# Fitting a minibinder to ribosomal protein bL12

Our starting design is a helical minibinder of 82 residues, sitting with its first, second and fourth helices against the large ribosomal subunit protein bL12 from Vesicomyosocius okutanii subsp. Calyptogena okutanii.

Here is the target: MAKLTNEDILNAIADMSVIDVVELVSAMEEKFGVSATAVTPVAVVADVDNTVVEKDEFDIMLTSFGEKKVAVIKAVRSITGLGLKESKDMVESAPVVIKESASKIEAEDIERQLKEVGASVELK

And here is the starting binder: SFRAEAVDLALLGIALALIDLAELLLSKKDAKEVYKFISREYEKSSNFVFNNPKKVEDDSVVEKLISRMTGRILSKIKEKLQ

Structure prediction before any mutation:
Amino acid sequence: MAKLTNEDILNAIADMSVIDVVELVSAMEEKFGVSATAVTPVAVVADVDNTVVEKDEFDIMLTSFGEKKVAVIKAVRSITGLGLKESKDMVESAPVVIKESASKIEAEDIERQLKEVGASVELK
Amino acid sequence: SFRAEAVDLALLGIALALIDLAELLLSKKDAKEVYKFISREYEKSSNFVFNNPKKVEDDSVVEKLISRMTGRILSKIKEKLQ
Repeated sequence: MAKLTNEDILNAIADMSVIDVVELVSAMEEKFGVSATAVTPVAVVADVDNTVVEKDEFDIMLTSFGEKKVAVIKAVRSITGLGLKESKDMVESAPVVIKESASKIEAEDIERQLKEVGASVELK
Repeated sequence: SFRAEAVDLALLGIALALIDLAELLLSKKDAKEVYKFISREYEKSSNFVFNNPKKVEDDSVVEKLISRMTGRILSKIKEKLQ
């Protein structure tokens, strides 16, 4: 009887082509229940009408991607929802506005994420 | 050149997919460490592409480059799973 160990799985993954790896990641997201977005229902329950009473709309400008371009591209892609090419082009075009009219809380969170990965960011 | 930019995008796409794989398979701590490794391996491969644009016109060179980067990253992920 063949036992399927973690090592057997890793060896199979190591032999996979580039395309196979991409497909595996997609399948794993699907298998683990839609990317673990179970946290989203909590946000719906907290459906609070957070109207911005004051002018707290900020444009988030990526001024430089710094030394860790890949990390910045990943963060921008997550923040903007853009495709890989668009995210890469945006990051490489710095200084560039990556998001317009963000709330203060959202803008500060995005600024924090980007500064953590080494990017230079301004809120305007 | 066209070809160098296309190969660079392919390398980046693979790197990002492997980052996602690492985040699915590994603890937060290990995934963060592997993320740094993947970023470094991508940058090395990207630099090779732009420093050697004529070499990357050869499909076998590109295939070997992709296989090498992918293999190094998967080997690192395997190490963290043990």

On helix 1, binder L12 nestles among target V70, I73, L84 and K88, while binder D8 and E23 form salt bridges with target K88 and K74. Helix 2 lays tyrosines against target V70 and A71, and helix 4 meets target L10, I13 and V18.

Every structure and outcome here comes from computer prediction, and none is measured. Each trial makes substitutions in the current lead, meaning the best binder so far, and is compared with it.

## Trial 1: L12→E, K36→A, S39→I

We begin with L12→E, K36→A and S39→I, and the design ranks lower. It cannot be placed reliably on the target, so we keep the starting design. Binder K36 and S39 contribute little in that design, whereas L12 sits in a largely hydrophobic patch. Burying a charge there is plausibly costly, though the three changes are not separated.

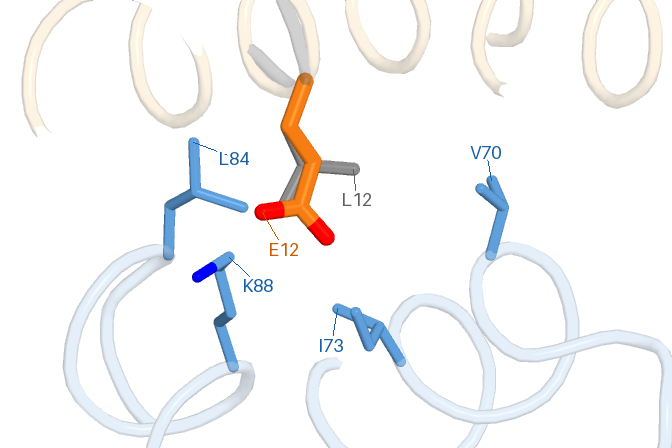
L12→E on the earlier pose beside target V70, I73, L84 and K88, with the old side chain gray, the new one orange and target residues blue. Here and below, any dashes link polar atoms that lie close in one sampled model; some don't hold up in repeat predictions, and the text doesn't count them.

## Trial 2: L12→P, L16→M, E23→M

With L12→P, L16→M and E23→M, the variant ranks lower and is set aside. No dependable pose emerges. Proline tends to disrupt a helix, and methionine at binder position 23 cannot keep the salt bridge to target K74, which binder L16 also touches. Any of these changes could matter.

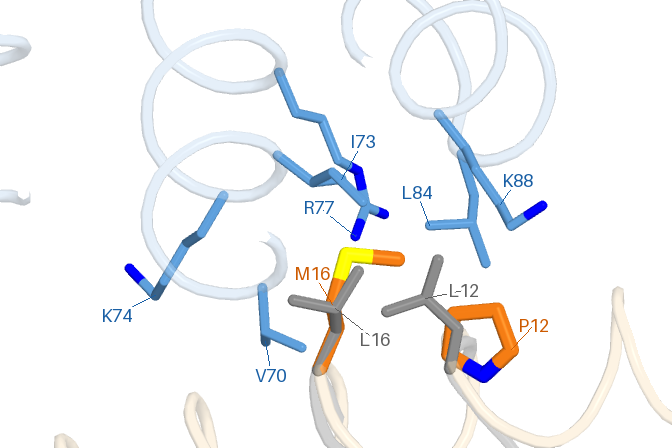
L12→P and L16→M on the earlier pose, near target V70, I73, K74 and L84.

## Trial 3: L16→D, L18→I, S39→F

The combination L16→D, L18→I and S39→F is predicted to bind more weakly. Its placement is uncertain, and we drop it. Binder L18 and S39 only graze target V21 and V70 in the current lead. Replacing L16, which leans on target K74, with a short acid is one possible cause.

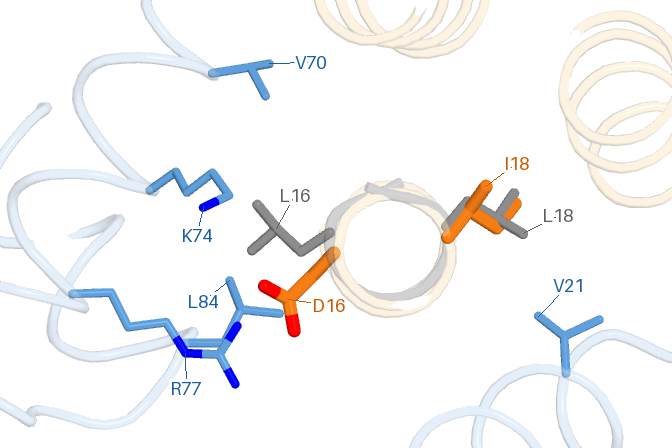
L16→D and L18→I on the earlier pose, with target V21, V70 and K74.

## Trial 4: I19→D

On its own, I19→D ranks lower and is not kept. The isoleucine on helix 1 rests against target K74, and with aspartate the complex has no trustworthy arrangement. An acid beside a lysine sounds attractive, but lysine also has a long hydrocarbon stem, and this position seems to need nonpolar contact.

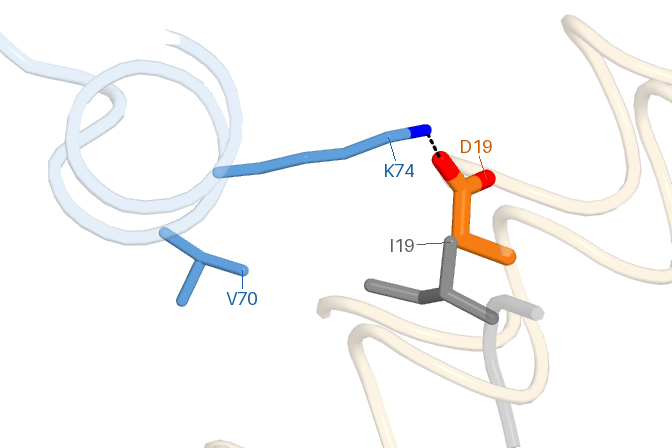
I19→D beside target V70 and K74.

## Trial 5: I14→V

Trimming one carbon with I14→V gives a design predicted to bind far more tightly. It becomes the current lead. The isoleucine touches target V18, while the valine finds no consistent partner, and the binder moves. Binder A15, L16 and I19 gain contact with target V70. In exchange, binder L21 and L24 leave target V25 and M28, and binder Y35 loses its hydrogen bond to the backbone of target A71. The smaller side chain perhaps lets helix 1 settle around target V70.

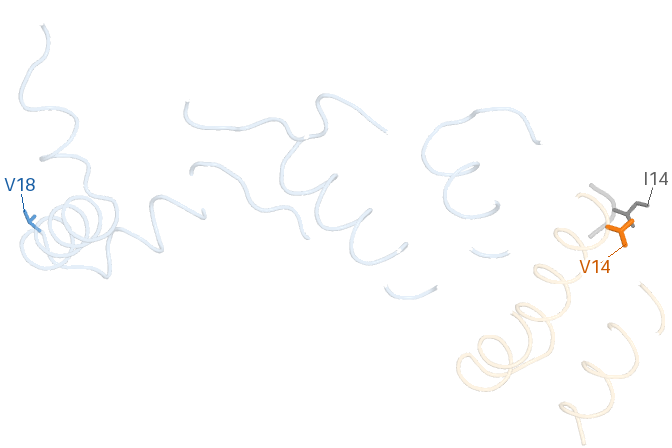
I14→V next to target V18.

## Trial 6: I66→R

Next, I66→R ranks far lower, so the current lead stands. Neither side chain at this helix 4 position holds a lasting contact with the target, and local contacts do not explain the result. Elsewhere, binder A15, L16 and I19 come away from target V70, binder D8 nears the like-charged target E92, and binder Y35 regains its backbone hydrogen bond.

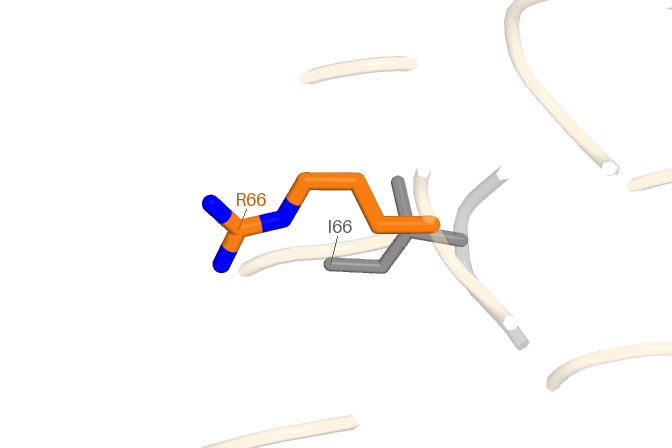
I66→R, with no target residue close enough to draw.

## Trial 7: A15→K, S39→E, E43→D

Together, A15→K, S39→E and E43→D are predicted to destabilize the complex greatly. We discard the variant, which has no reliable pose. In the current lead, binder A15 touches target V70, S39 hydrogen bonds to the backbone of target K69 and V70, and E43 skims target K69. Long, charged side chains at positions 15 and 39 may crowd this close approach.

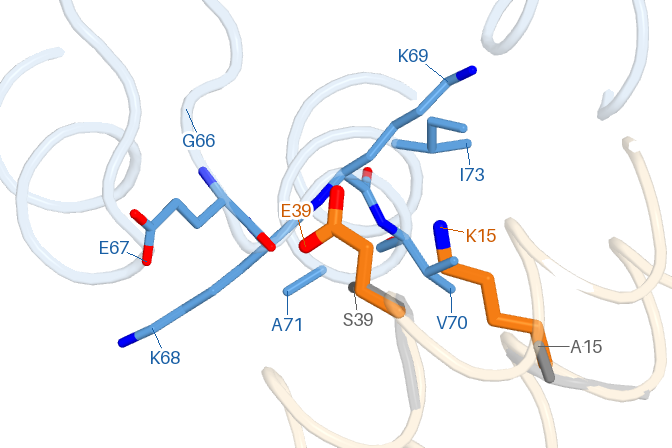
A15→K and S39→E on the earlier pose, around target K68, K69, V70 and A71.

## Trial 8: E5→L, L9→F, E23→V

E5→L, L9→F and E23→V leave the design ranking far lower, and none is retained. The binder's position becomes uncertain. Its E5 and E23 can no longer supply salt bridges to target K85 and K74, and a bulky ring replaces the leucine against target K85. Lost charge pairing is a reasonable but unproven explanation.

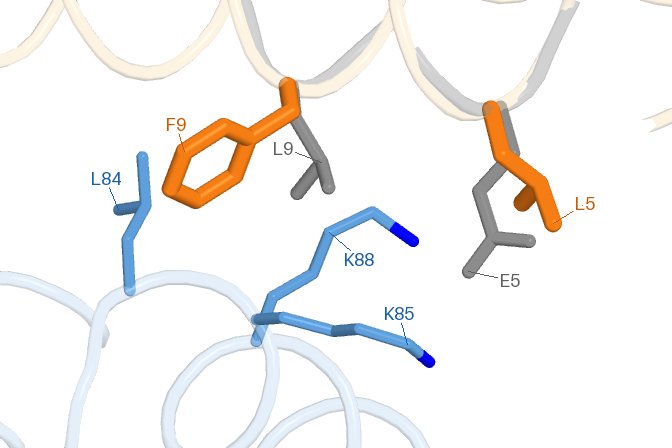
E5→L and L9→F on the earlier pose, near target L84, K85 and K88.

## Trial 9: A15→T

A15→T is predicted to bind much more weakly, and alanine stays. Threonine only brushes target V70, and binder I19 loses both target V70 and A71. New contacts, including binder L9 with target L84, do not make up the difference. Threonine branches close to the backbone, which may suit this spot poorly.

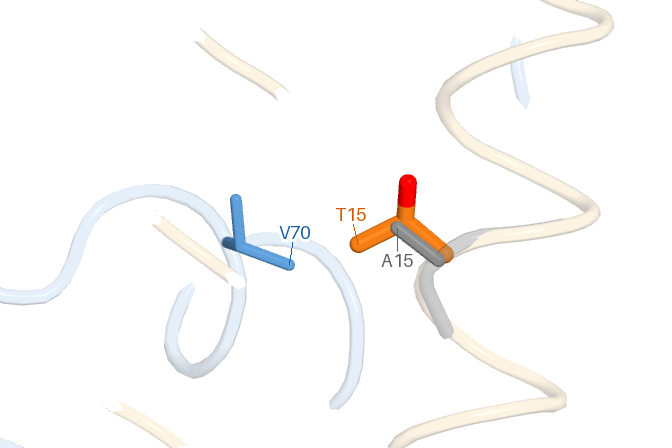
A15→T beside target V70, with the old binder laid onto the new pose.

## Trial 10: K36→E

Reversing a charge with K36→E ranks far lower and is rejected. The lysine on helix 2 forms a salt bridge with target E67, while the glutamate has no stable partner. Binder A15, L16 and I19 also lose target V70. That charge pair may help hold the whole binder in position.

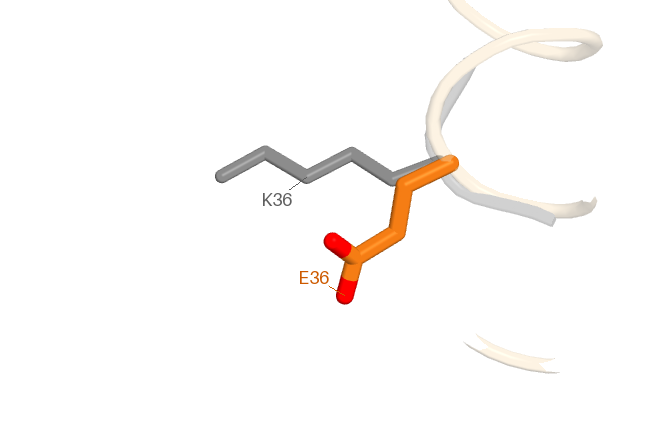
K36→E, with the old binder laid onto the new pose and no target residue within drawing range.

## Trial 11: L9→N, D20→A, E23→D

For L9→N, D20→A and E23→D, the prediction is weaker binding, so we keep the current lead. The binder docks differently. Its position 9 trades contact with target K85 for a hydrogen bond to target K74, while position 23 switches its salt bridge from target K74 to K85. Alanine at position 20 gives up its salt bridge to target K74. The new polar contacts apparently fail to compensate.

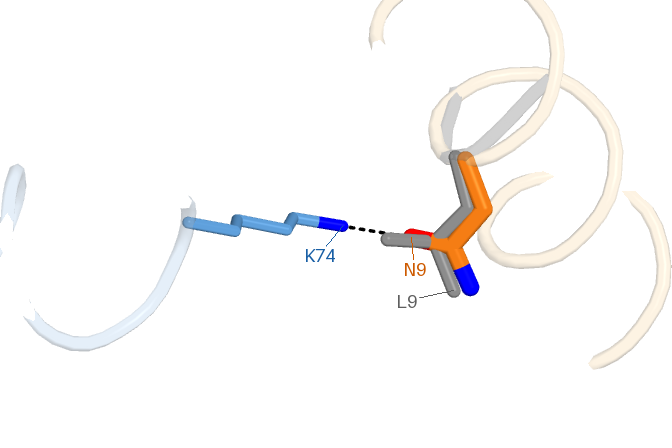
L9→N with target K74, the old binder laid onto the new pose.

## Trial 12: A15→N, E23→D, Y35→E

With A15→N, E23→D and Y35→E, the ranking is essentially unchanged, and the current lead remains. Binder N15 only grazes target V70, and the shorter D23 hardly reaches target K74. Binder position 35 exchanges contact with target K68 and A71 for a salt bridge to K68, which may offset those losses. So alanine is not strictly required at position 15.

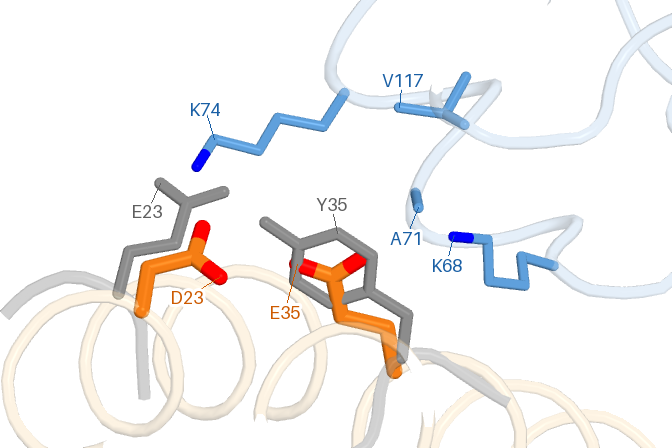
Y35→E and E23→D near target K68, A71, K74 and V117.

## Trial 13: L16→W

The single substitution L16→W ranks far lower and goes no further. Binder L16 fits between target V70, K74 and L84, and tryptophan leaves no convincing pose. Its large double ring probably exceeds the space available.

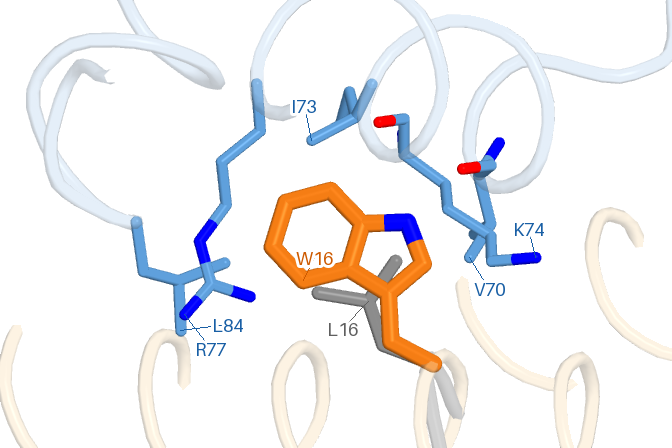
L16→W on the earlier pose, among target V70, I73, K74, R77 and L84.

## Trial 14: L12→I

L12→I is predicted to bind more weakly, so leucine stays. Isoleucine keeps contact with target V70, I73 and L84 but loses K88. The two side chains are equal in size, which suggests that shape matters here as well as hydrophobicity.

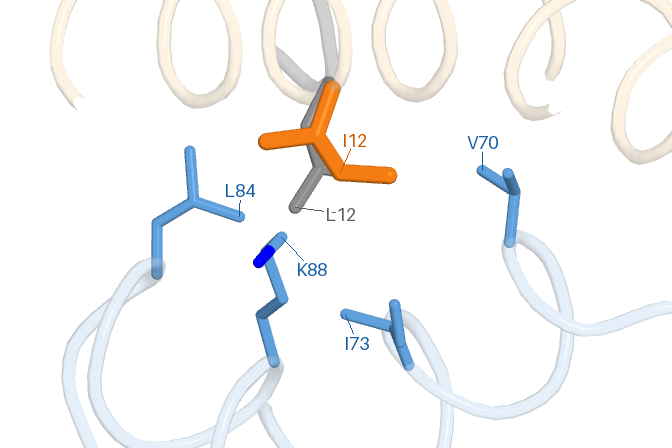
L12→I against target V70, I73, L84 and K88.

## Trial 15: E5→W, L16→D, S39→W

A far lower ranking follows E5→W, L16→D and S39→W, and we leave them behind. No placement is dependable. The binder gives up the acid that pairs with target K85, puts a charge beside target V70 and L84, and swaps a backbone-bonding serine for a large ring. Each is a plausible liability.

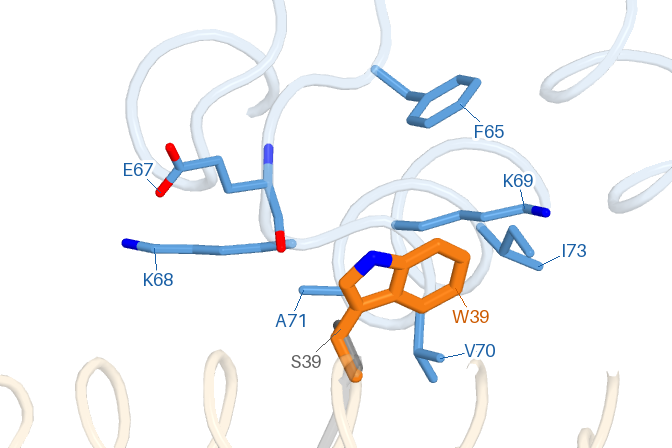
S39→W on the earlier pose, beside target E67, K68, K69 and V70.

## Trial 16: I19→S

I19→S is predicted to destabilize the complex substantially and is not adopted. Isoleucine covers target V70 and A71, whereas serine makes only glancing contact with target V70 and K74. The binder slides, its L16 gaining target I73 while its K36 loses the salt bridge to target E67. As with aspartate, a small polar side chain seems unable to replace the hydrophobic bulk.

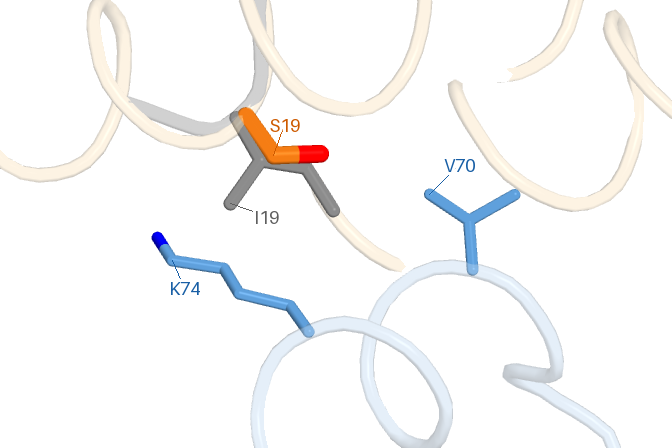
I19→S near target V70 and K74, with the old binder laid onto the new pose.

## Trial 17: L9→A, L16→I, E43→P

The variant with L9→A, L16→I and E43→P ranks far lower, and the current lead holds. Its pose is unresolved. Alanine shortens the side chain against target K85, isoleucine reshapes the one against target V70, K74 and L84, and proline may distort helix 2. We cannot tell which is responsible.

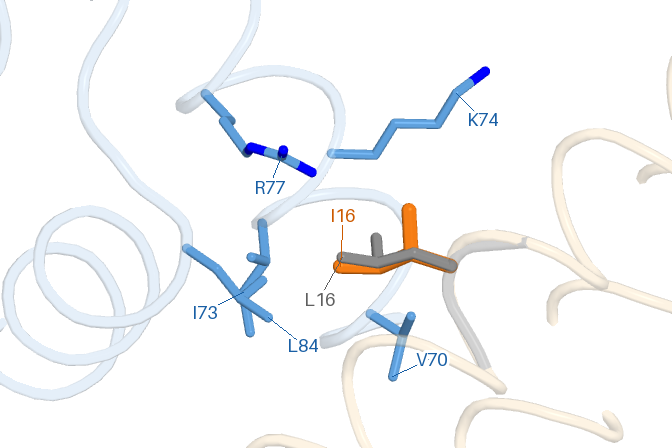
L16→I on the earlier pose, with target V70, K74 and L84.

## Trial 18: L16→I, I66→R, K78→A

L16→I, I66→R and K78→A together are predicted to bind more tightly, and all three enter the current lead. Binder I16 keeps target K74 but lets go of V70 and L84. On helix 4, R66 and A78 lightly touch target S17 and L10, where their predecessors have no regular partner. These contacts do not explain the gain. I66→R alone ranks far lower, and L16→I appears in another low-ranking variant, so the credit belongs to the combination.

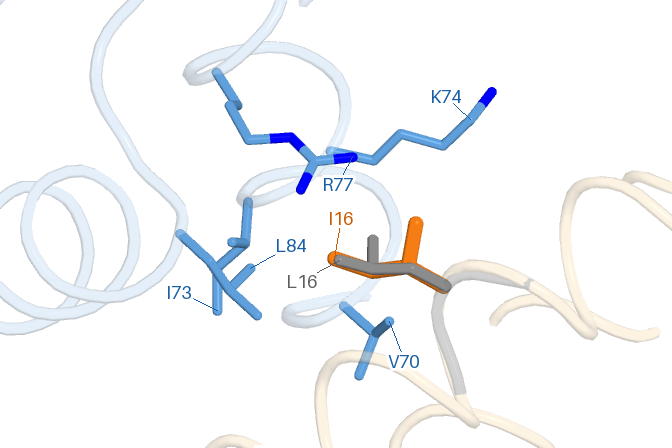
L16→I near target V70, K74 and L84, with the old binder laid onto the new pose.

## Trial 19: D8→L, G13→P, S67→A

With D8→L, G13→P and S67→A, the design ranks far lower and is not carried forward. Binder position 8 loses its salt bridge to target K88, binder E5 loses its own to target K85, and position 67 no longer brushes target A14. Proline makes fuller contact with target L84 than glycine does, but lost charge pairs and strain in helix 1 may outweigh that.

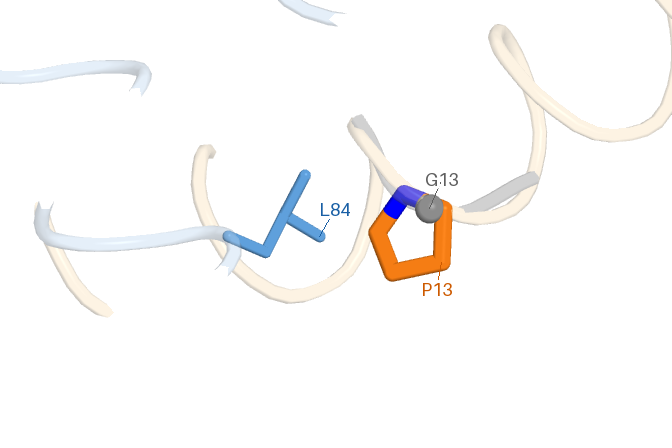
G13→P next to target L84.

## The resulting design

The best design overall comes from trial 18 and carries I14→V, L16→I, I66→R and K78→A. It ranks far higher than the start, and its interface is predicted with confidence.

Its sequence is: SFRAEAVDLALLGVAIALIDLAELLLSKKDAKEVYKFISREYEKSSNFVFNNPKKVEDDSVVEKLRSRMTGRILSKIAEKLQ

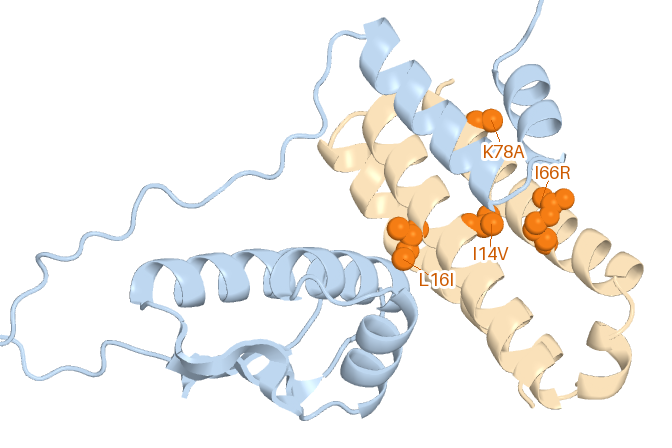
The whole final complex, with the target pale blue, the binder pale orange and the side chains that differ from the start as orange spheres.

## What this target wants from a binder

The predictions favor a hydrophobic center around target V70. Binder position 12 does best with leucine, reaching target V70, I73, L84 and K88, and position 19 with isoleucine, covering target V70, A71 and K74. Valine is preferred to isoleucine at binder position 14, which meets target V18 in the final design. Alanine suits position 15, and leucine or isoleucine can serve at 16, depending on the other substitutions. Binder S39 hydrogen bonds to the backbone of target K69 and V70, though its replacements are only tested in combinations.

Around that center, the favored design pairs opposite charges. Binder E5, D8 and E43 meet target K85, K88 and K69, binder D20 and E23 share target K74, and binder K32 and K36 meet target E116 and E67. Of these, only K36 is tested alone. Farther along the interface, binder L21, L74 and L81 lie against target M28, I13 and N6.

The predictions argue against small polar residues at binder position 19, tryptophan at 16, threonine at 15 and an acid at 36. More tentatively, they disfavor prolines in the contacting helices, a charge at 12 and larger side chains at 39. Above all, they favor keeping helix 1 seated against target V70, with complementary charges around it.